Mutating a minibinder against ribosomal protein uS8

A leucine exposed on a beta strand lies at the heart of this site, with two phenylalanines nearby and charged side chains around them. It belongs to the target, small ribosomal subunit protein uS8 from the PVC group of bacteria.

The target sequence was: MSLSDPIADLLTRIRNAKSARHRFVVFRPSKVKLAVIKVLQENGFVGECLVNEEKREARLFLKYANGREPVLKGLKRMSSPSARQYVGYLEIPIVYGGMGVAIVSTSKGIRDGKAARRDRLGGELLCVVW

The starting design, a 94-residue helical minibinder, was: NSKADEIARGALEKAKAKLARKGSLTVMDILFIFFDAAQEIMHLYDLDDPVQKAEFDAAVNGFADFYIAELKKLGVLSPEAQRRIRNLVEDFTQ

Predicted starting complex, target first:
């Protein structure tokens, strides 16, 4: 994976930190990354995110249940720079019967699949998480 | 734990110093100072030991209460900053 896909890079950093059971992950923030993280936060997958604009550094808390099991089980990059994936609002996947979340870049901003479908907004299917 | 109390007072002194230098404190200033100090407090404890885990949880909650109260006295604590300090306590004590 090249660094030309910042979303994939973020997901890899989260996946690695989760596997190592780190309390938080450090990453370089961007508007798109922070919007994706906001959706994850709103859906209860991750904790607080602190952004240091001067150092261009962010810290994102991961959540664990029973002191051991990551709340965020998995993440999959869908659309990529080399193979964009666009969906209409009716084509947004339902992830594990609603237990997971699709994240879609719409004309009104980055939304989870439920919000995008409710608002009848399609767009670029960025990733799915569960 | 007297070392945890020292760290907590040090965090407040860092906040006061930054306030004096900049004339104000942003939400991020407040949260990063809290985060760094809470992490220092966390390193004082063996969190695999249930007794020490409970002591850590009490220390971080006590630090948050102290920090919030002192920043309110200084007139620099927004409702957003207070809410997010509480979120960080939850994150550290999970």
């Amino acid at each position: 994976m090249s660094l030309s896909d910042p979303i994939a890079d973020l997901l890899t950093r989260i996946r690695n930190a989760k596997s190592a059971r780190h309390r938080f992950v450090v990453f370089r923030p961007s508007k798109v990354k922070l919007a994706v993280i906001k959706v994850l936060q709103e859906n209860g997958f991750v904790g607080e995110c602190l952004v240091n604009e001067e150092k261009r550094e962010a810290r994102l808390f991961l959540k664990y249940a029973n002191g051991r099991e990551p709340v965020l089980k998995g993440l999959k990059r869908m659309s990529s720079p080399s193979a964009r994936q666009y969906v209409g609002y009716l084509e947004i996947p339902i992830v594990y019967g609603g237990m997971g979340v699709a994240i879609v870049s719409t004309s009104k901003g980055i939304r989870d699949g439920k919000a995008a479908r409710r608002d009848r907004l399609g767009g670029e299917l960025l990733c799915v998480v569960w | 734990n007297s070392k945890a109390d020292e760290i907590a007072r040090g965090a407040l002194e860092k906040a006061k110093a930054k306030l004096a230098r900049k004339g104000s404190l942003t939400v991020m200033d407040i949260l990063f100072i809290f985060f760094d100090a809470a992490q220092e407090i966390m390193h004082l404890y063996d969190l695999d030991d249930p007794v020490q885990k409970a002591e850590f949880d009490a220390a971080v909650n006590g630090f948050a209460d102290f920090y919030i109260a002192e920043l309110k006295k200084l007139g620099v604590l927004s409702p957003e900053a207070q809410r997010r300090i509480r979120n960080l306590v939850e994150d550290f004590t999970q």

The binder laid its second and fourth helices across the target's Leu50, Phe24 and Phe61, reaching Glu48 and Arg59 beside them. Each mutant was made from the best design so far and compared with it. All structures and effects here came from computational prediction, and none was confirmed by experiment.

The first mutant was Met28Tyr, in the binder's second helix, where the methionine rested against target Leu50. The mutation was predicted to weaken binding greatly. The tyrosine lost Leu50 and only grazed target Val51, suggesting that a rigid ring could not settle where the flexible methionine had.

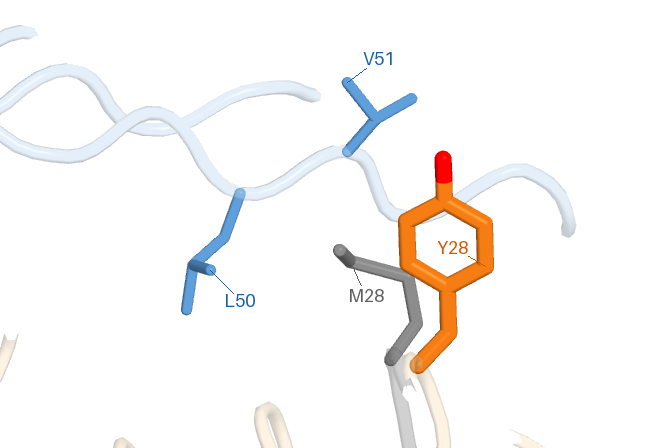
Met28Tyr beside target Leu50 and Val51, with the old side chain in gray, the new one in orange and target residues in blue. Dashes in these pictures mark polar contacts in a single prediction; the text goes by what most predictions agree on, which may be fewer bonds.

Phe35Ser, in the same helix, replaced a ring that touched target Phe24, Leu50, Arg59 and Phe61. Predicted affinity increased, and this mutant became the best design so far. The serine gave up that packing and formed a hydrogen bond to Arg59. Losing hydrophobic contact usually costs something, so the ring may have been crowding the interface, or the arginine may have been better served by a polar partner.

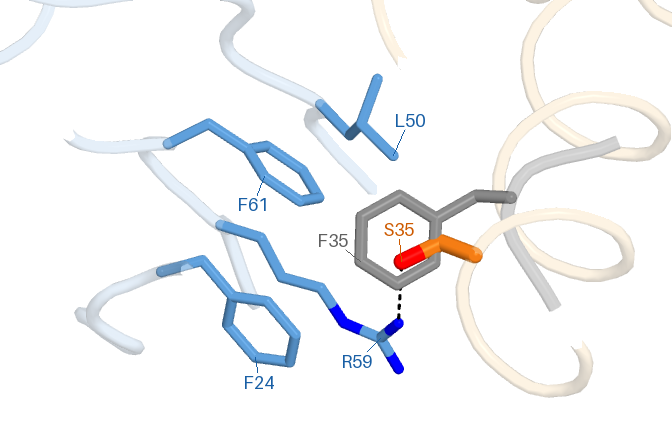
Phe35Ser with target Phe24, Leu50, Arg59 and Phe61.

Phe32Asn changed the binder residue one turn earlier, which lay over target Leu50, Val51, Asn52 and Arg59. It was a probable improvement and was carried forward along with Ser35. The asparagine made a hydrogen bond to the backbone of Val51. An exposed stretch of strand offers backbone groups that an amide can pair with and a phenyl ring cannot, which may explain the gain.

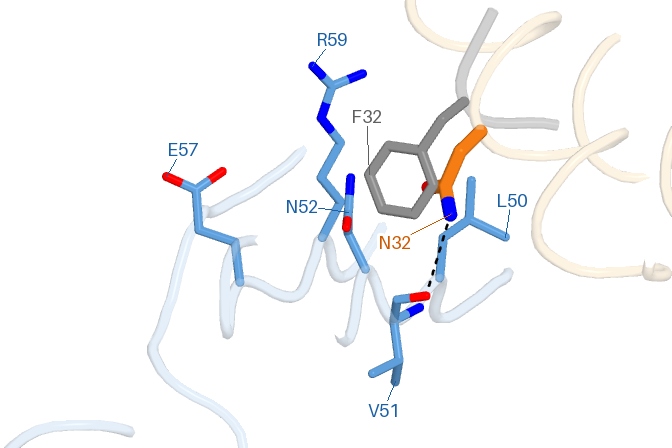
Phe32Asn with target Leu50, Val51, Asn52 and Arg59.

Met28Trp returned to the binder methionine that touched target Leu50. The model predicted weaker binding, and the methionine stayed. Tryptophan contacted both Leu50 and Val51, so lost contact did not explain the result. Taken with the tyrosine, it suggested that bulky aromatic rings fit poorly here.

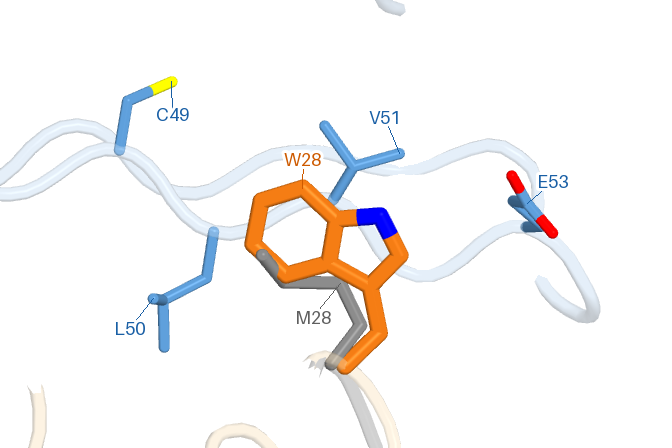
Met28Trp near target Leu50 and Val51.

Leu88Gln altered the binder's fourth helix, where the leucine nestled among target Glu48, Leu50 and Phe61. Computed affinity fell far below that of the best design so far. The glutamine only brushed Leu50 and Phe61. A polar amide was probably a poor substitute for leucine in such a greasy spot.

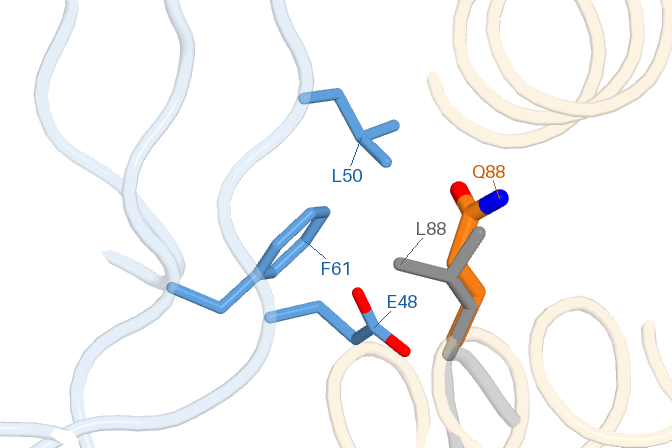
Leu88Gln with target Glu48, Leu50 and Phe61.

Arg84Tyr replaced a binder arginine that lay along target Glu48 and formed a salt bridge with it. This was a probable impairment, and a large one. The tyrosine still leaned on Glu48 but had no positive charge to offer, which pointed to the salt bridge as the valuable part of the contact.

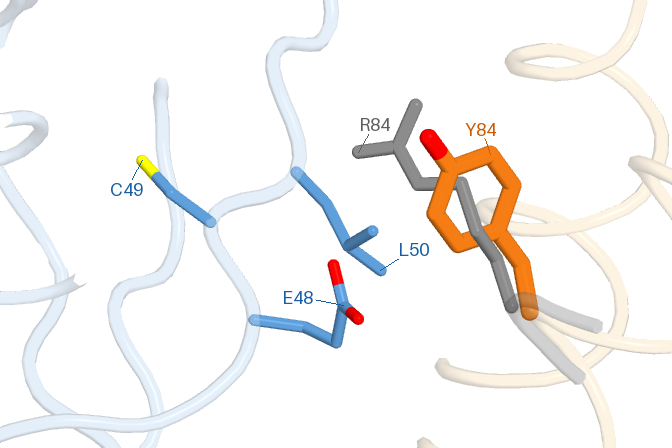
Arg84Tyr with target Glu48, Cys49 and Leu50.

Leu88Tyr put a ring in place of the binder leucine touching target Glu48, Leu50 and Phe61. It was predicted to weaken binding severely. The model could not place this mutant on the target with confidence, so its contacts were unknown. The tyrosine may have been too large and polar for the space.

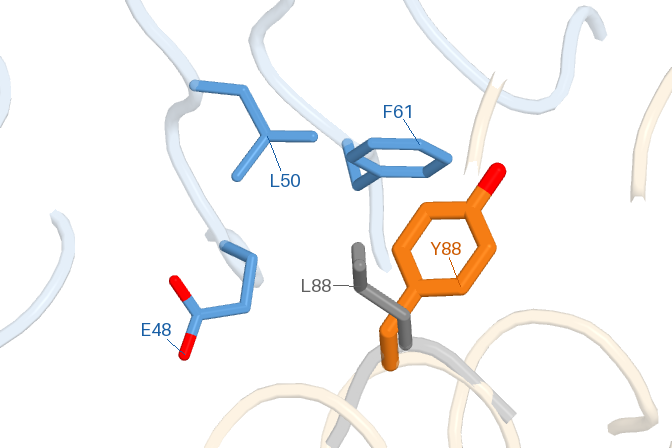
Leu88Tyr laid onto the earlier design's pose, with target Glu48, Leu50 and Phe61.

Leu31Thr shortened a side chain in the binder's second helix that pressed against target Leu50. Predicted affinity dropped sharply. The threonine hardly reached Leu50, and farther along the helix, binder Met42 lost contact with target Arg23. A short, polar residue that branches close to the backbone probably covered Leu50 poorly and may have shifted the helix.

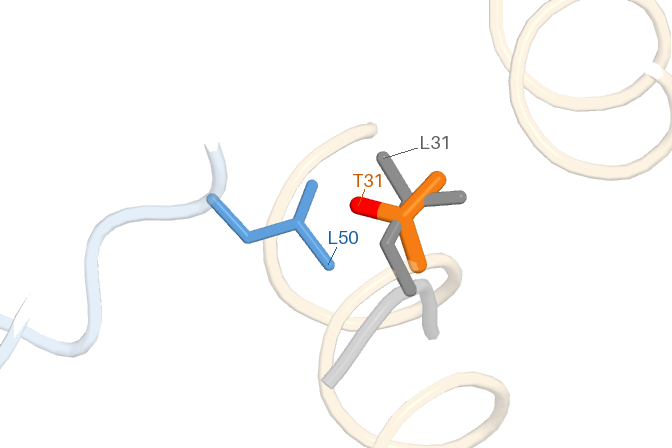
Leu31Thr beside target Leu50.

Ser35His exchanged the binder serine that hydrogen-bonded to target Arg59 for a ring. The prediction was a major impairment, so the serine was kept. Histidine touched Leu50, Arg59 and Phe61, much as the original phenylalanine had. Meanwhile, binder Asp36 lost its salt bridge to Arg59, and binder Gln39 lost contact with target Phe24. Both rings fared worse than serine, suggesting that bulk here got in the way of neighboring interactions.

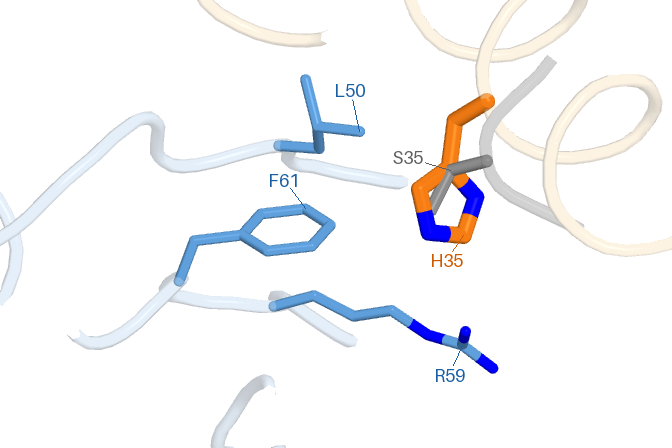
Ser35His with target Leu50, Arg59 and Phe61.

Arg84His again changed the binder's salt-bridge partner for target Glu48. The mutation was expected to weaken binding greatly. Histidine touched Glu48 and formed a hydrogen bond to it, but this side chain is short and mostly uncharged at neutral pH. As with tyrosine, contact without a charge pair seemed insufficient.

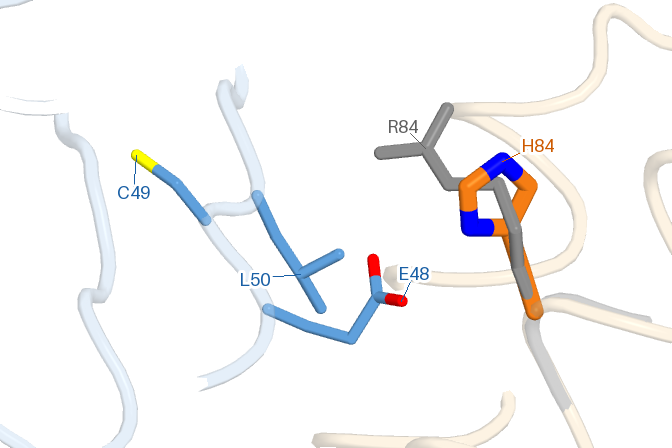
Arg84His with target Glu48, Cys49 and Leu50.

Asp91Asn removed a charge from the binder's fourth helix, where the aspartate hydrogen-bonded to the backbone of target Glu48 and touched Phe61. Predicted affinity roughly matched that of the best design so far, and the aspartate was retained. Asparagine kept both contacts, so shape and hydrogen bonding probably mattered more than charge.

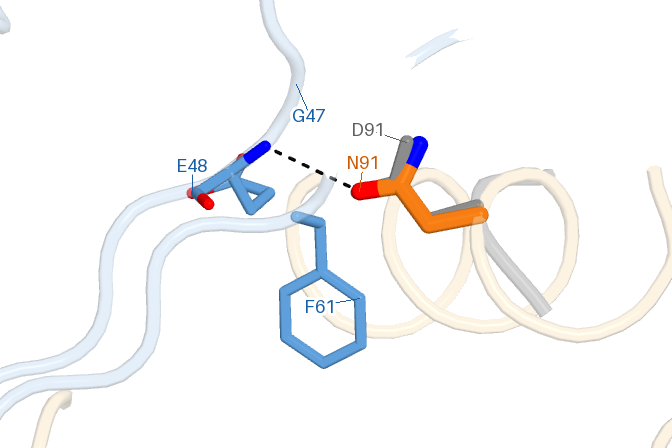
Asp91Asn with target Gly47, Glu48 and Phe61.

Gln94Tyr changed the binder's last residue, which hydrogen-bonded to the backbone of target Leu62 and Tyr64 and lay against Lys63. It was a probable impairment and was set aside. The tyrosine found other partners, hydrogen-bonding to Arg23 and the backbone of Arg21 while touching Arg23, Tyr64 and Gly67. These apparently did not make up for the glutamine's hold on the loop backbone.

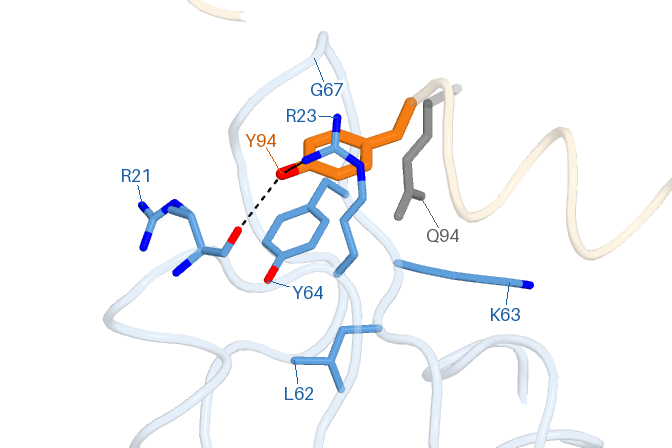
Gln94Tyr with target Arg21, Arg23, Leu62, Lys63, Tyr64 and Gly67.

Phe92Met replaced a binder residue whose ring met target Phe61 and whose backbone hydrogen-bonded to Arg23. The mutation was predicted to weaken binding. Methionine preserved both interactions, so the contacts alone gave no explanation. A flat, rigid ring may simply have fitted Phe61 better.

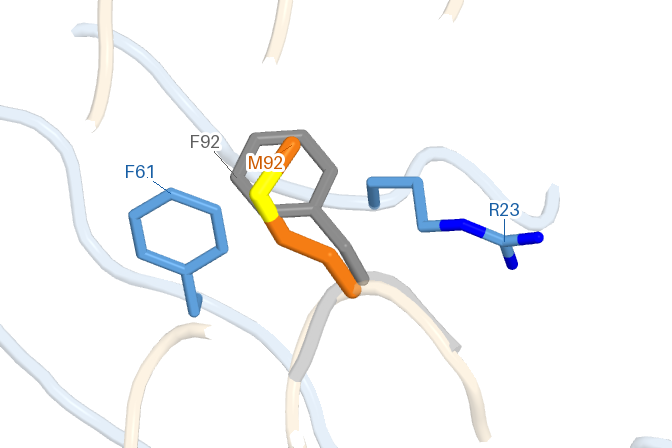
Phe92Met with target Arg23 and Phe61.

Leu47Ile reshaped a binder loop residue that only skimmed target Arg23. Computed affinity was about the same, and the leucine stayed. Isoleucine made equally faint contact, as might be expected for a conservative change at the fringe of an interface.

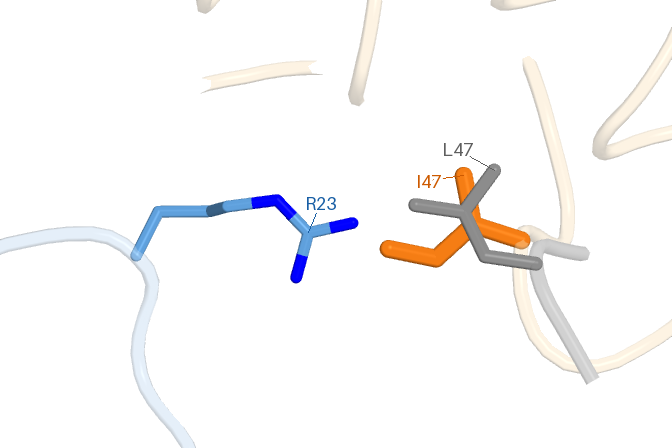
Leu47Ile near target Arg23.

Gln39Asp introduced a charge into the binder's second helix, where the glutamine touched target Phe24 and hydrogen-bonded to Arg59. It was a probable improvement and joined Ser35 and Asn32 in the best design so far. The aspartate kept the Phe24 contact but lost the hydrogen bond, so direct contacts did not account for the gain. One possibility was longer-range attraction to the target's Arg23 and Arg59.

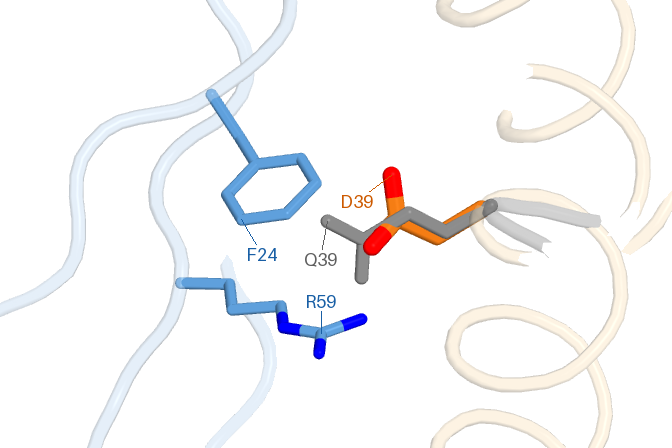
Gln39Asp with target Phe24 and Arg59.

Leu31Ile swapped the binder leucine against target Leu50 for its isomer. The model predicted weaker binding, and the mutation was dropped. Isoleucine still reached Leu50, but binder Met28 lost its own contact there, and binder Gln94 parted from target Lys63. Like threonine, isoleucine branches close to the backbone, a shape that may have disturbed how the helix sat.

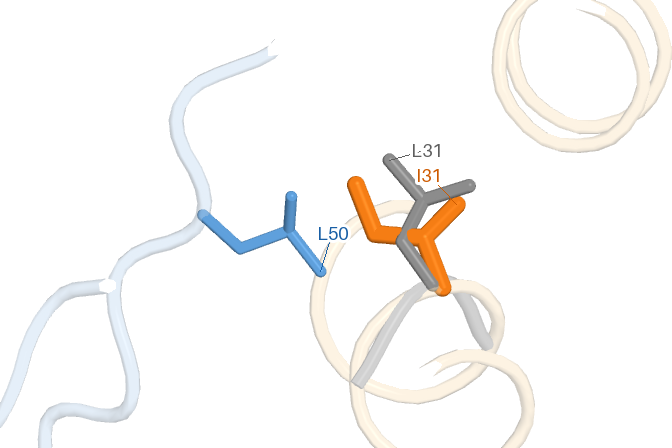
Leu31Ile beside target Leu50.

Leu88Glu placed an acid at the binder position surrounded by target Glu48, Leu50 and Phe61. Predicted affinity decreased steeply relative to the best design so far. The glutamate kept only the Leu50 contact. Burying a charge is costly, and Glu48 may have repelled it as well. Together with glutamine and tyrosine, it suggested a need for a nonpolar side chain of about leucine's size.

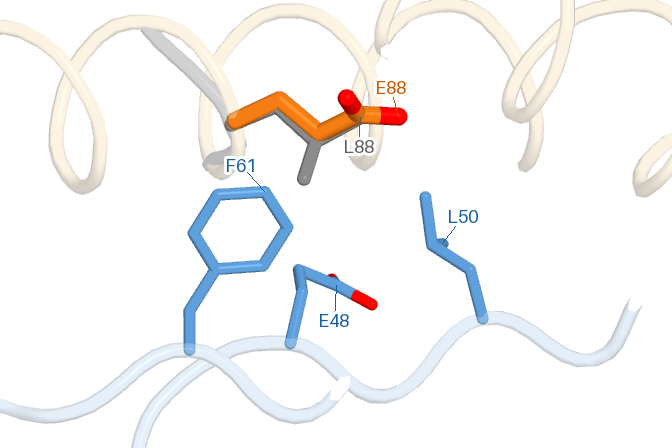
Leu88Glu with target Glu48, Leu50 and Phe61.

The best design overall carried Phe32Asn, Phe35Ser and Gln39Asp, all in the second helix. It was predicted to bind far better than the starting design, with a confidently modelled interface.

Its sequence was: NSKADEIARGALEKAKAKLARKGSLTVMDILNIFSDAADEIMHLYDLDDPVQKAEFDAAVNGFADFYIAELKKLGVLSPEAQRRIRNLVEDFTQ

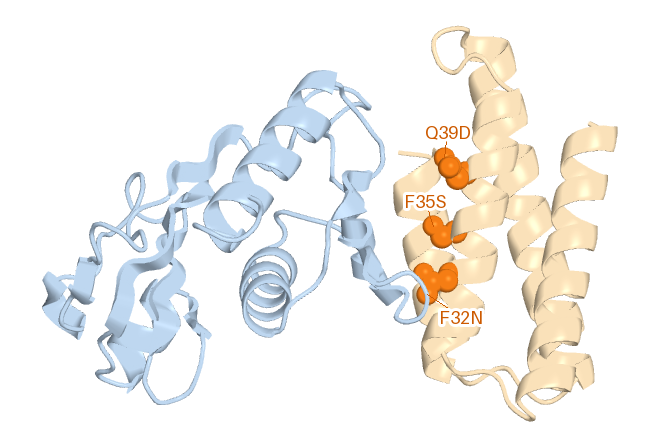
The final complex, with the target in pale blue, the binder in pale orange and the side chains of Phe32Asn, Phe35Ser and Gln39Asp as orange spheres.

The predictions favored a binder that covered the target's Leu50 and Phe61 with closely fitting nonpolar side chains: methionine at binder position 28, leucine at 31 and 88, and phenylalanine at 92. They also favored arginine at 84, pairing with target Glu48, and glutamine at 94, bonding to the loop backbone. Along the second helix, they preferred small polar residues, with Asn32 bonding to the backbone of target Val51, Ser35 bonding to target Arg59, and Asp39 beside target Phe24. Binder Asp36 and Asn87 also met target Arg59 and Glu48, respectively, though neither was varied. Position 91 accepted aspartate or asparagine, and position 47 leucine or isoleucine.

The changes to avoid, by these predictions, were aromatic rings at binder positions 28, 32, 35 and 94, branching near the backbone at 31, polar or oversized residues at 88, and loss of the charge at 84 or the ring at 92. The modelled target favored a snug hydrophobic center with well-placed polar partners around it, and extra bulk did not help even when it added contacts.